Side-chain swaps in a minibinder against RimI

The starting design is a 76-residue minibinder that rests its first two helices, and the loop between them, against the bacterial ribosomal protein S18 acetylase RimI. All structures and binding outcomes described here come from prediction, and none has been measured in an assay.

Target sequence: MTIREATLQDAAAVAVLFDAYRIHYEQAPDLPGAEAFIADRIRNRESVIYLAEEGEELLGFVQLYPLFTSVGMQRAWVLNDLYVWEQYRNTGVGRALIDAAKALAQSTNAKWIMLQTHNDNVNAQALYEKTGFEKDDIYYYYYLSV

Starting binder sequence: SSSAQQRQTLRQLLDLYRSGQKNMLIQYAMAIARSPGGESDEEAEQRREFFQEMADALRDAGDDELAEQALEAMDQ

Folding the sequences together gives this model.
Amino acid sequence: MTIREATLQDAAAVAVLFDAYRIHYEQAPDLPGAEAFIADRIRNRESVIYLAEEGEELLGFVQLYPLFTSVGMQRAWVLNDLYVWEQYRNTGVGRALIDAAKALAQSTNAKWIMLQTHNDNVNAQALYEKTGFEKDDIYYYYYLSV
Amino acid sequence: SSSAQQRQTLRQLLDLYRSGQKNMLIQYAMAIARSPGGESDEEAEQRREFFQEMADALRDAGDDELAEQALEAMDQ
């Protein structure tokens, strides 16, 4: 199994994984929209995407968005999307993708990686805790609809 | 999804298949088949048409085994 960074040439393949991820979270299928979204993120350098592959088969992906922490005047990252085909779950693919995210954070001198996961997603929570994420319960998130 | 969106989706999946990403369309089909609840009769018919068109295109490409997998995913 190999982990590599996606390029614009990968946008169509990433889009299939990304749309399957969206479908898993109860969104309507929209592969054309998914490809346009992924291509725009890569083209505009607004995300970093890693792919897990075995031979010619893609097993999963992770997408990170760049961020900053202002008080620390330092880079940070949002691990926004993590998805592995169901048949490859619990085979170390998710861990390998998180390790690639850690390496990115280290190589960019980032202070931390942050993520959100649903409070009932115990499998994702277990993976994040096992890989070194620490749950935070100090801050509120506020949303203003526009 | 609309019929036009469905045809574009199938075209994108088949392009990947032809480029060597042969399993992605079946993995995506299984994701659709496993999606949670709440499907209308119209949505169910559109989904069946999507899987049938996928299977037909795979048979035309000579991949009868993968075509059968697409139809099996539909029956999930």

The binder's first helix runs along target Pro29 to Glu35 and reaches target Ala12, Ala13 and Val16. Its second helix covers the target helix from Ala13 to Ile23 and also meets target Trp85, Glu86 and Gln87. The connecting loop lies by target Glu56. Every swap is in the binder, and each trial is compared with the parent, meaning the best design up to that point.

Trial 1 is p.Ser1Asp + p.Leu13Phe + p.Asn23Ile. Binder Ser1 has no stable contact, Leu13 packs against target Val16 and Leu31, and Asn23 grazes target Glu57. Predicted binding is greatly reduced. Asp1 stays free, Phe13 keeps both of leucine's partners, and Ile23 lies against target Glu57 and Tyr88, hydrogen bonding to Glu57 through its backbone. Neighboring binder residues add contacts, but the first helix loses some with target Ala12, Pro29 and Pro32. The larger ring may push that helix out of place, though no single swap can be blamed.

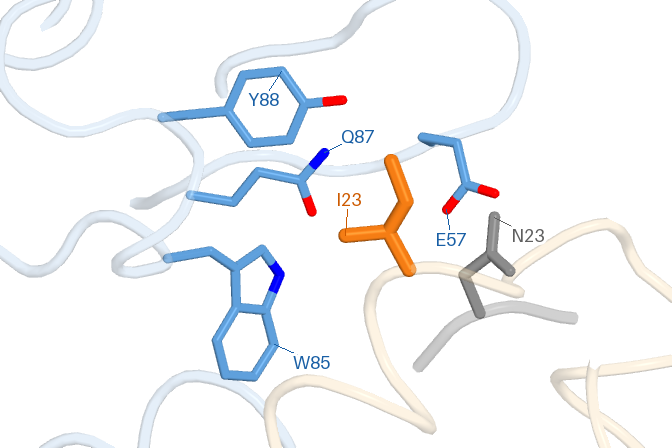
The p.Asn23Ile swap near target Glu57, Trp85, Gln87 and Tyr88, with the old side chain in gray, the new one in orange and target residues in blue. The close-ups each come from a single predicted structure, whose polar contacts are dashed; the description keeps to bonds found in a majority of the models.

Trial 2 combines p.Thr9Ile + p.Gln27Arg + p.Tyr28Leu. Binder Thr9 touches target Leu31, while Gln27 rests on target Trp85 and hydrogen bonds to target Gln87. Binder Tyr28 packs against target Val16, Asp19 and Ile23 and hydrogen bonds to Asp19. The calculation strongly disfavors the variant. It yields no reliable binding position, so the new contacts are unknown. Leucine lacks both the ring and the hydroxyl of tyrosine, which is one possible cause among several.

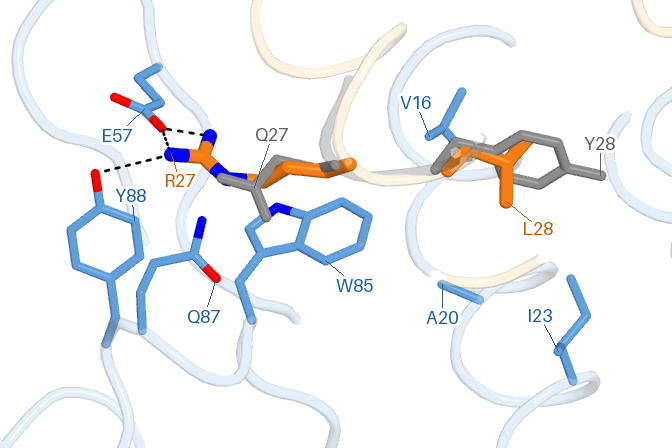
The p.Tyr28Leu and p.Gln27Arg swaps, with target residues including Val16, Ile23, Trp85 and Gln87.

In trial 3, p.Asn23Glu + p.Gln27Leu + p.Tyr28Phe replaces the binder's light touch on target Glu57 and its hydrogen-bonding partners for target Gln87 and Asp19. Predicted affinity is far lower, and the binder cannot be placed with confidence. Neither leucine nor phenylalanine can make the old side-chain hydrogen bonds, and Glu23 would bring a negative charge near target Glu57. Any of these could contribute.

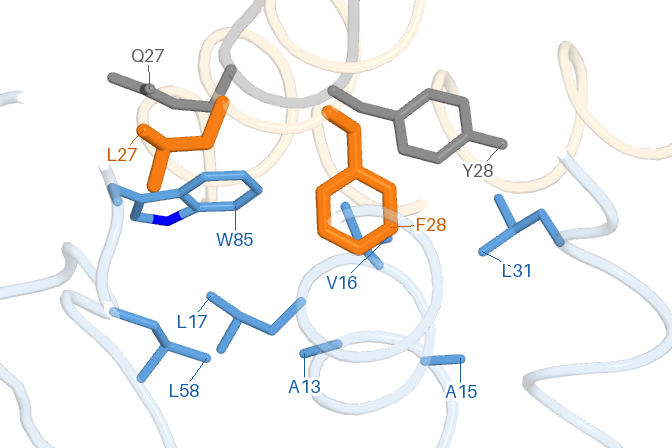
The p.Tyr28Phe and p.Gln27Leu swaps laid onto the parent's pose, with target residues including Val16, Leu17, Leu31 and Trp85.

Trial 4 tests p.Leu13Ile + p.Gly20Ala + p.Arg34Lys. Binder Leu13 sits on target Val16 and Leu31, loop residue Gly20 brushes target Glu56, and Arg34 forms a salt bridge with target Glu86. The set is predicted to impair binding severely, and the modelled placement is too uncertain to read. Isoleucine branches closer to the backbone than leucine, and alanine restricts loop shapes open to glycine, but the trial does not separate the swaps.

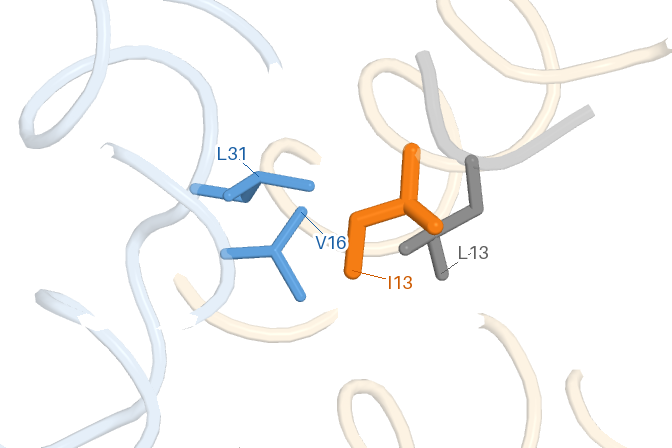
The p.Leu13Ile swap laid onto the parent's pose, beside target Val16 and Leu31.

Trial 5 makes the single swap p.Tyr28Met, at the binder residue that lies across target Val16, Asp19 and Ile23 and hydrogen bonds to Asp19. Predicted binding is sharply reduced. Met28 reaches the same partners but has no hydrogen bond to Asp19. Binder Leu13 also loses target Val16, while binder Ile32 picks up target Pro29. A flexible hydrophobic chain apparently cannot replace a rigid ring with a polar tip. Loss of this tyrosine may therefore account for much of the outcome in trials 2 and 3.

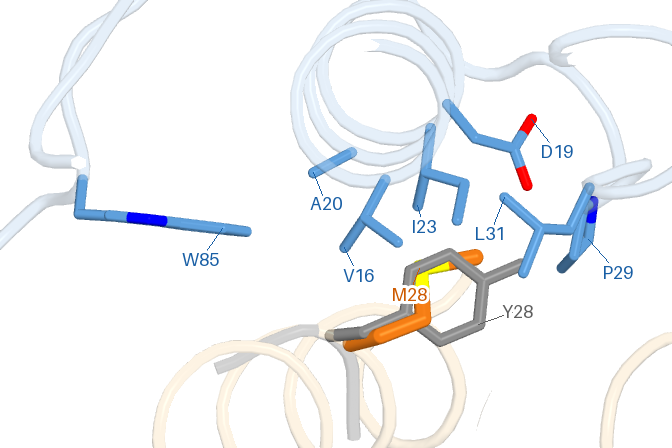
The p.Tyr28Met swap among target residues including Val16, Asp19, Ala20 and Ile23.

Trial 6, p.Pro36Val, changes a binder loop residue that leans on target Glu26. Predicted binding is essentially unchanged. Val36 has no lasting contact with the target, which suggests that the proline's contact at this edge contributes little.

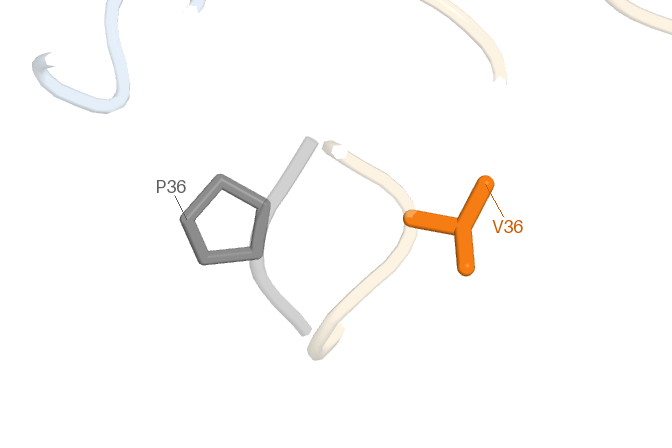
The p.Pro36Val swap, with the old binder laid onto the new pose and no target residue close enough to draw.

Trial 7 is p.Leu16Ala. In the parent, binder Leu16 covers target Ala12 and Ala13. The swap is heavily disfavored by the calculation. Ala16 only skims target Val16, and new contacts from the second helix to target Ala20, Trp85 and Gln87 do not compensate. The target's small alanines offer a shallow nonpolar surface, and the binder probably needs leucine's reach to cover it.

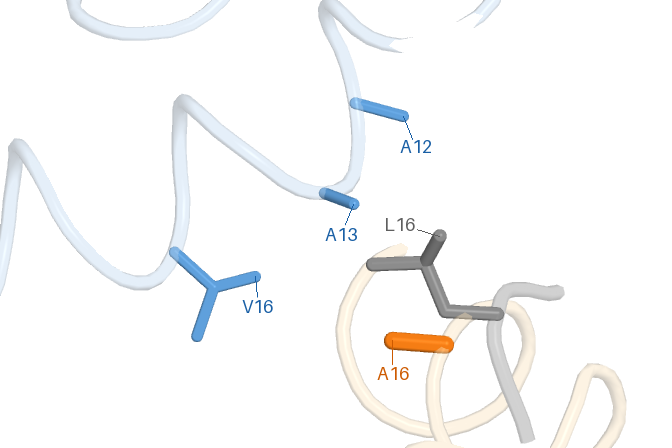
The p.Leu16Ala swap facing target Ala12, Ala13 and Val16.

Trial 8, p.Gln12Ser, replaces a binder side chain that packs against target Leu31 and Pro32 and hydrogen bonds to target Glu35. Predicted affinity stays about level. Ser12 makes only glancing contact with Leu31 and Glu35. The lost hydrogen bond seems dispensable, perhaps because water can satisfy the glutamate just as well.

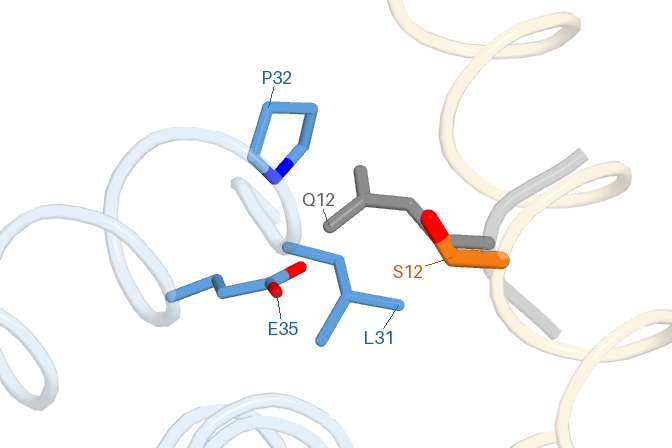
The p.Gln12Ser swap beside target Leu31, Pro32 and Glu35.

In trial 9, p.Arg34Gly removes the binder side chain that pairs with target Glu86. The calculation shows no clear preference. Gly34 makes no stable contact, and the binder also gives up the hydrogen bond from Gln27 to target Gln87 and the touch of Pro36 on target Glu26. Surface salt bridges often yield little once the cost of shedding water is paid, and that may apply here.

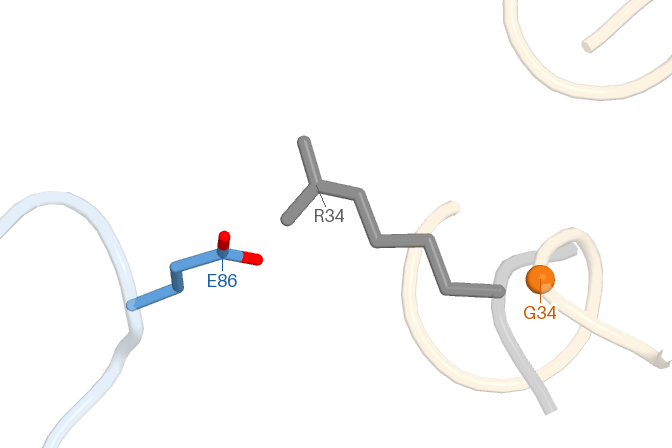
The p.Arg34Gly swap opposite target Glu86.

Trial 10 is p.Gln21Tyr, in the connecting loop, where binder Gln21 hydrogen bonds to the backbone of target Glu56. Predicted binding is improved, and the variant becomes the parent. Tyr21 packs against target Ala13, Glu56 and Leu58. Binder Gln27 moves its hydrogen bond from target Gln87 to Trp85, and binder Met24 loses target Leu17. The ring likely buries more nonpolar surface than glutamine does, outweighing the lost backbone bond.

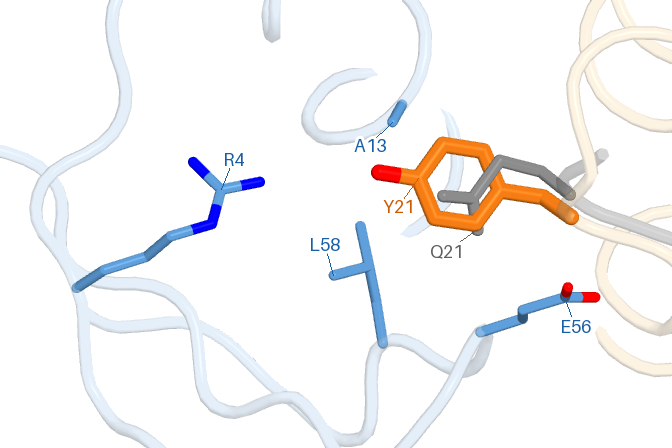
The p.Gln21Tyr swap among target Arg4, Ala13, Glu56 and Leu58.

Trial 11 applies p.Gln12Ile + p.Met24Ala + p.Gln27Asn to this parent. Binder Gln12 contacts target Leu31, Pro32 and Glu35, Met24 lies on target Ala13 and Val16, and Gln27 both packs against and hydrogen bonds to target Trp85. Predicted binding is about the same, so the parent stays. Ile12 keeps glutamine's neighbors without the hydrogen bond, Ala24 barely reaches target Val16 and Leu58, and Asn27 rests on Trp85 while bonding to target Gln87. The swaps may each be neutral, or gains and losses may cancel.

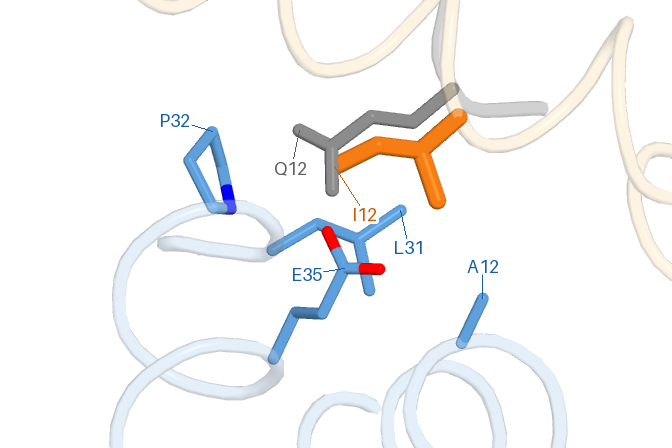
The p.Gln12Ile swap with target Ala12, Leu31, Pro32 and Glu35.

Trial 12 is p.Thr9Ser + p.Gln12Ile + p.Gln27Asn. Binder Thr9 touches target Leu31, Gln12 meets target Leu31, Pro32 and Glu35, and Gln27 engages target Trp85. The combination is favored by the calculation, and all three swaps pass into the new parent. Ser9 still touches Leu31, Ile12 packs against Leu31 and Pro32, and Asn27 again spans Trp85 and target Gln87. Isoleucine plausibly suits the nonpolar leucine and proline surface. However, this variant differs from trial 11 both in having Ser9 and in keeping Met24, so no single swap earns the credit.

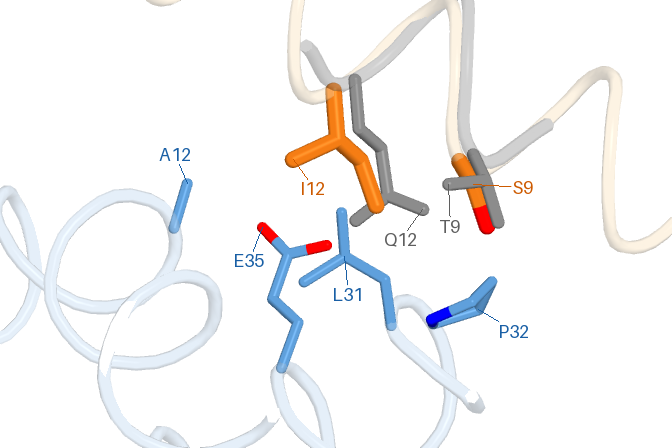
The p.Gln12Ile and p.Thr9Ser swaps with target Ala12, Leu31, Pro32 and Glu35.

Trial 13, p.Gly37Thr, alters a binder loop position with no regular target contact. Predicted affinity hardly moves. Thr37 also stays clear of the target, so its added side chain presumably has nothing to act on.

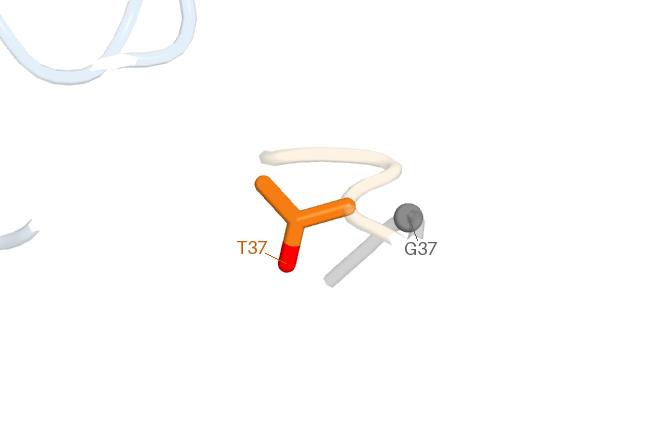
The p.Gly37Thr swap, with no target residue near enough to show.

Trial 14 brings together p.Gln8Asn + p.Leu16Phe + p.Arg34Pro. Binder Gln8 rests on target Pro32, Leu16 covers target Ala12 and Ala13, and Arg34 lies against target Glu86 in a salt bridge. These swaps are predicted to impair binding greatly. Asn8 and Pro34 have no stable contacts, and Phe16 packs against target Val16 instead of the alanines. The missing salt bridge is an unlikely cause, given trial 9. A poorly fitting ring or a proline that distorts the helix is more plausible, though neither is isolated.

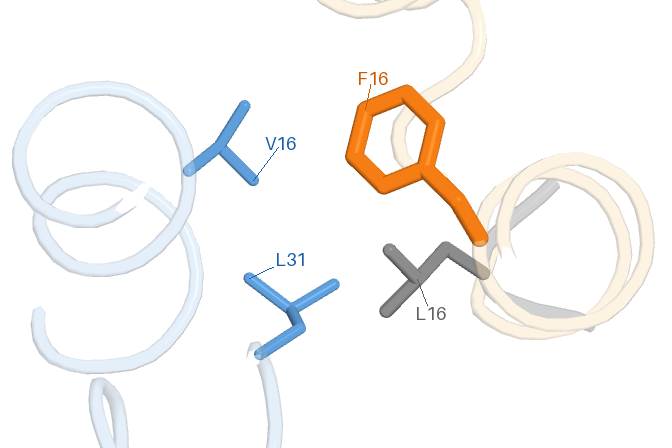
The p.Leu16Phe swap near target Val16 and Leu31, with the old binder laid onto the new pose.

Trial 15 is p.Ala4Glu, at a position in the binder's first helix that has no steady partner on the target. The calculation rates it about equal to the parent. Glu4 finds no partner either, and its charge probably stays in solvent.

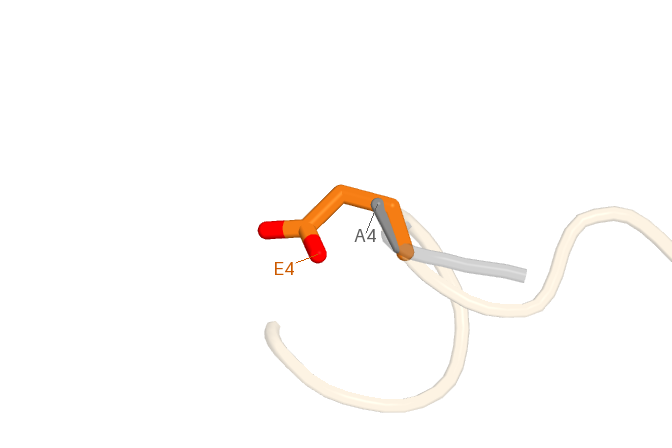
The p.Ala4Glu swap, with no target residue within drawing range.

Trial 16, p.Gln5Asn, shortens a binder side chain that hydrogen bonds to the backbone of target Pro29 and touches target Pro32. Predicted binding is effectively unchanged. Asn5 keeps the Pro32 contact and bonds to target Asp30 instead, apparently an even trade.

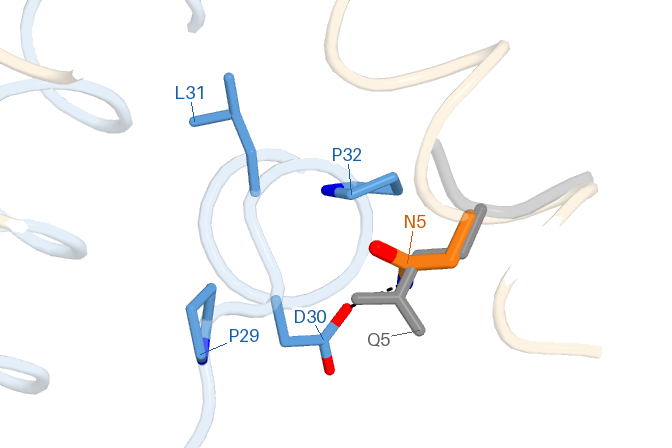
The p.Gln5Asn swap beside target Pro29, Asp30, Leu31 and Pro32.

Trial 17 tests p.Arg34Lys alone, where binder Arg34 packs and pairs with target Glu86. Predicted affinity is similar to the parent's. Lys34 preserves the salt bridge, although binder Ile32 loses its contact with target Pro29. This tolerance, seen in a later parent, suggests that the loss in trial 4 comes from the swaps at positions 13 or 20.

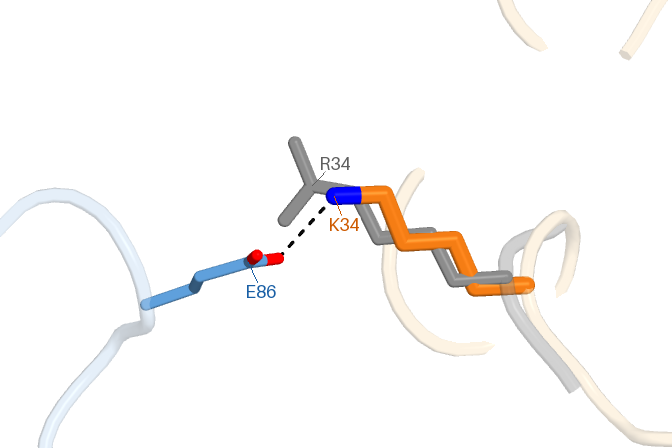
The p.Arg34Lys swap facing target Glu86.

The best design overall is that of trial 12, which carries p.Thr9Ser + p.Gln12Ile + p.Gln21Tyr + p.Gln27Asn. Its predicted binding is much improved over the start, and its interface is modelled with confidence. In this model, binder Tyr21 packs against target Glu56 and Leu58 and hydrogen bonds to target Arg4.

Final binder sequence: SSSAQQRQSLRILLDLYRSGYKNMLINYAMAIARSPGGESDEEAEQRREFFQEMADALRDAGDDELAEQALEAMDQ

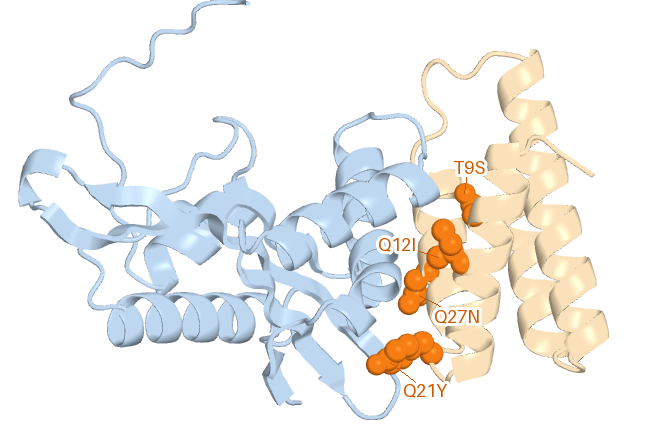
The final complex, with the target in pale blue, the binder in pale orange and the side chains that differ from the start as orange spheres.

Against RimI, the predictions favor close nonpolar packing around target Ala12, Ala13, Val16 and Leu31, with tyrosines where nonpolar surface meets polar groups. The best-supported choices are binder Tyr28 across target Val16, Asp19 and Ile23, Leu16 over the target alanines, and Tyr21 against target Leu58. Binder Leu13 and Met24 are sensible to keep, although they are changed only alongside other swaps. A small Ser9, a hydrophobic Ile12 and a short amide at Asn27 are favored as a set.

Binder positions 4, 5, 34, 36 and 37 tolerate the single swaps tried, and the polar links to target Glu35 and Glu86 appear optional. The predictions argue against giving up Tyr28 or shrinking Leu16. More tentatively, they also argue against reshaping Leu13, enlarging Leu16 or placing proline in the second helix.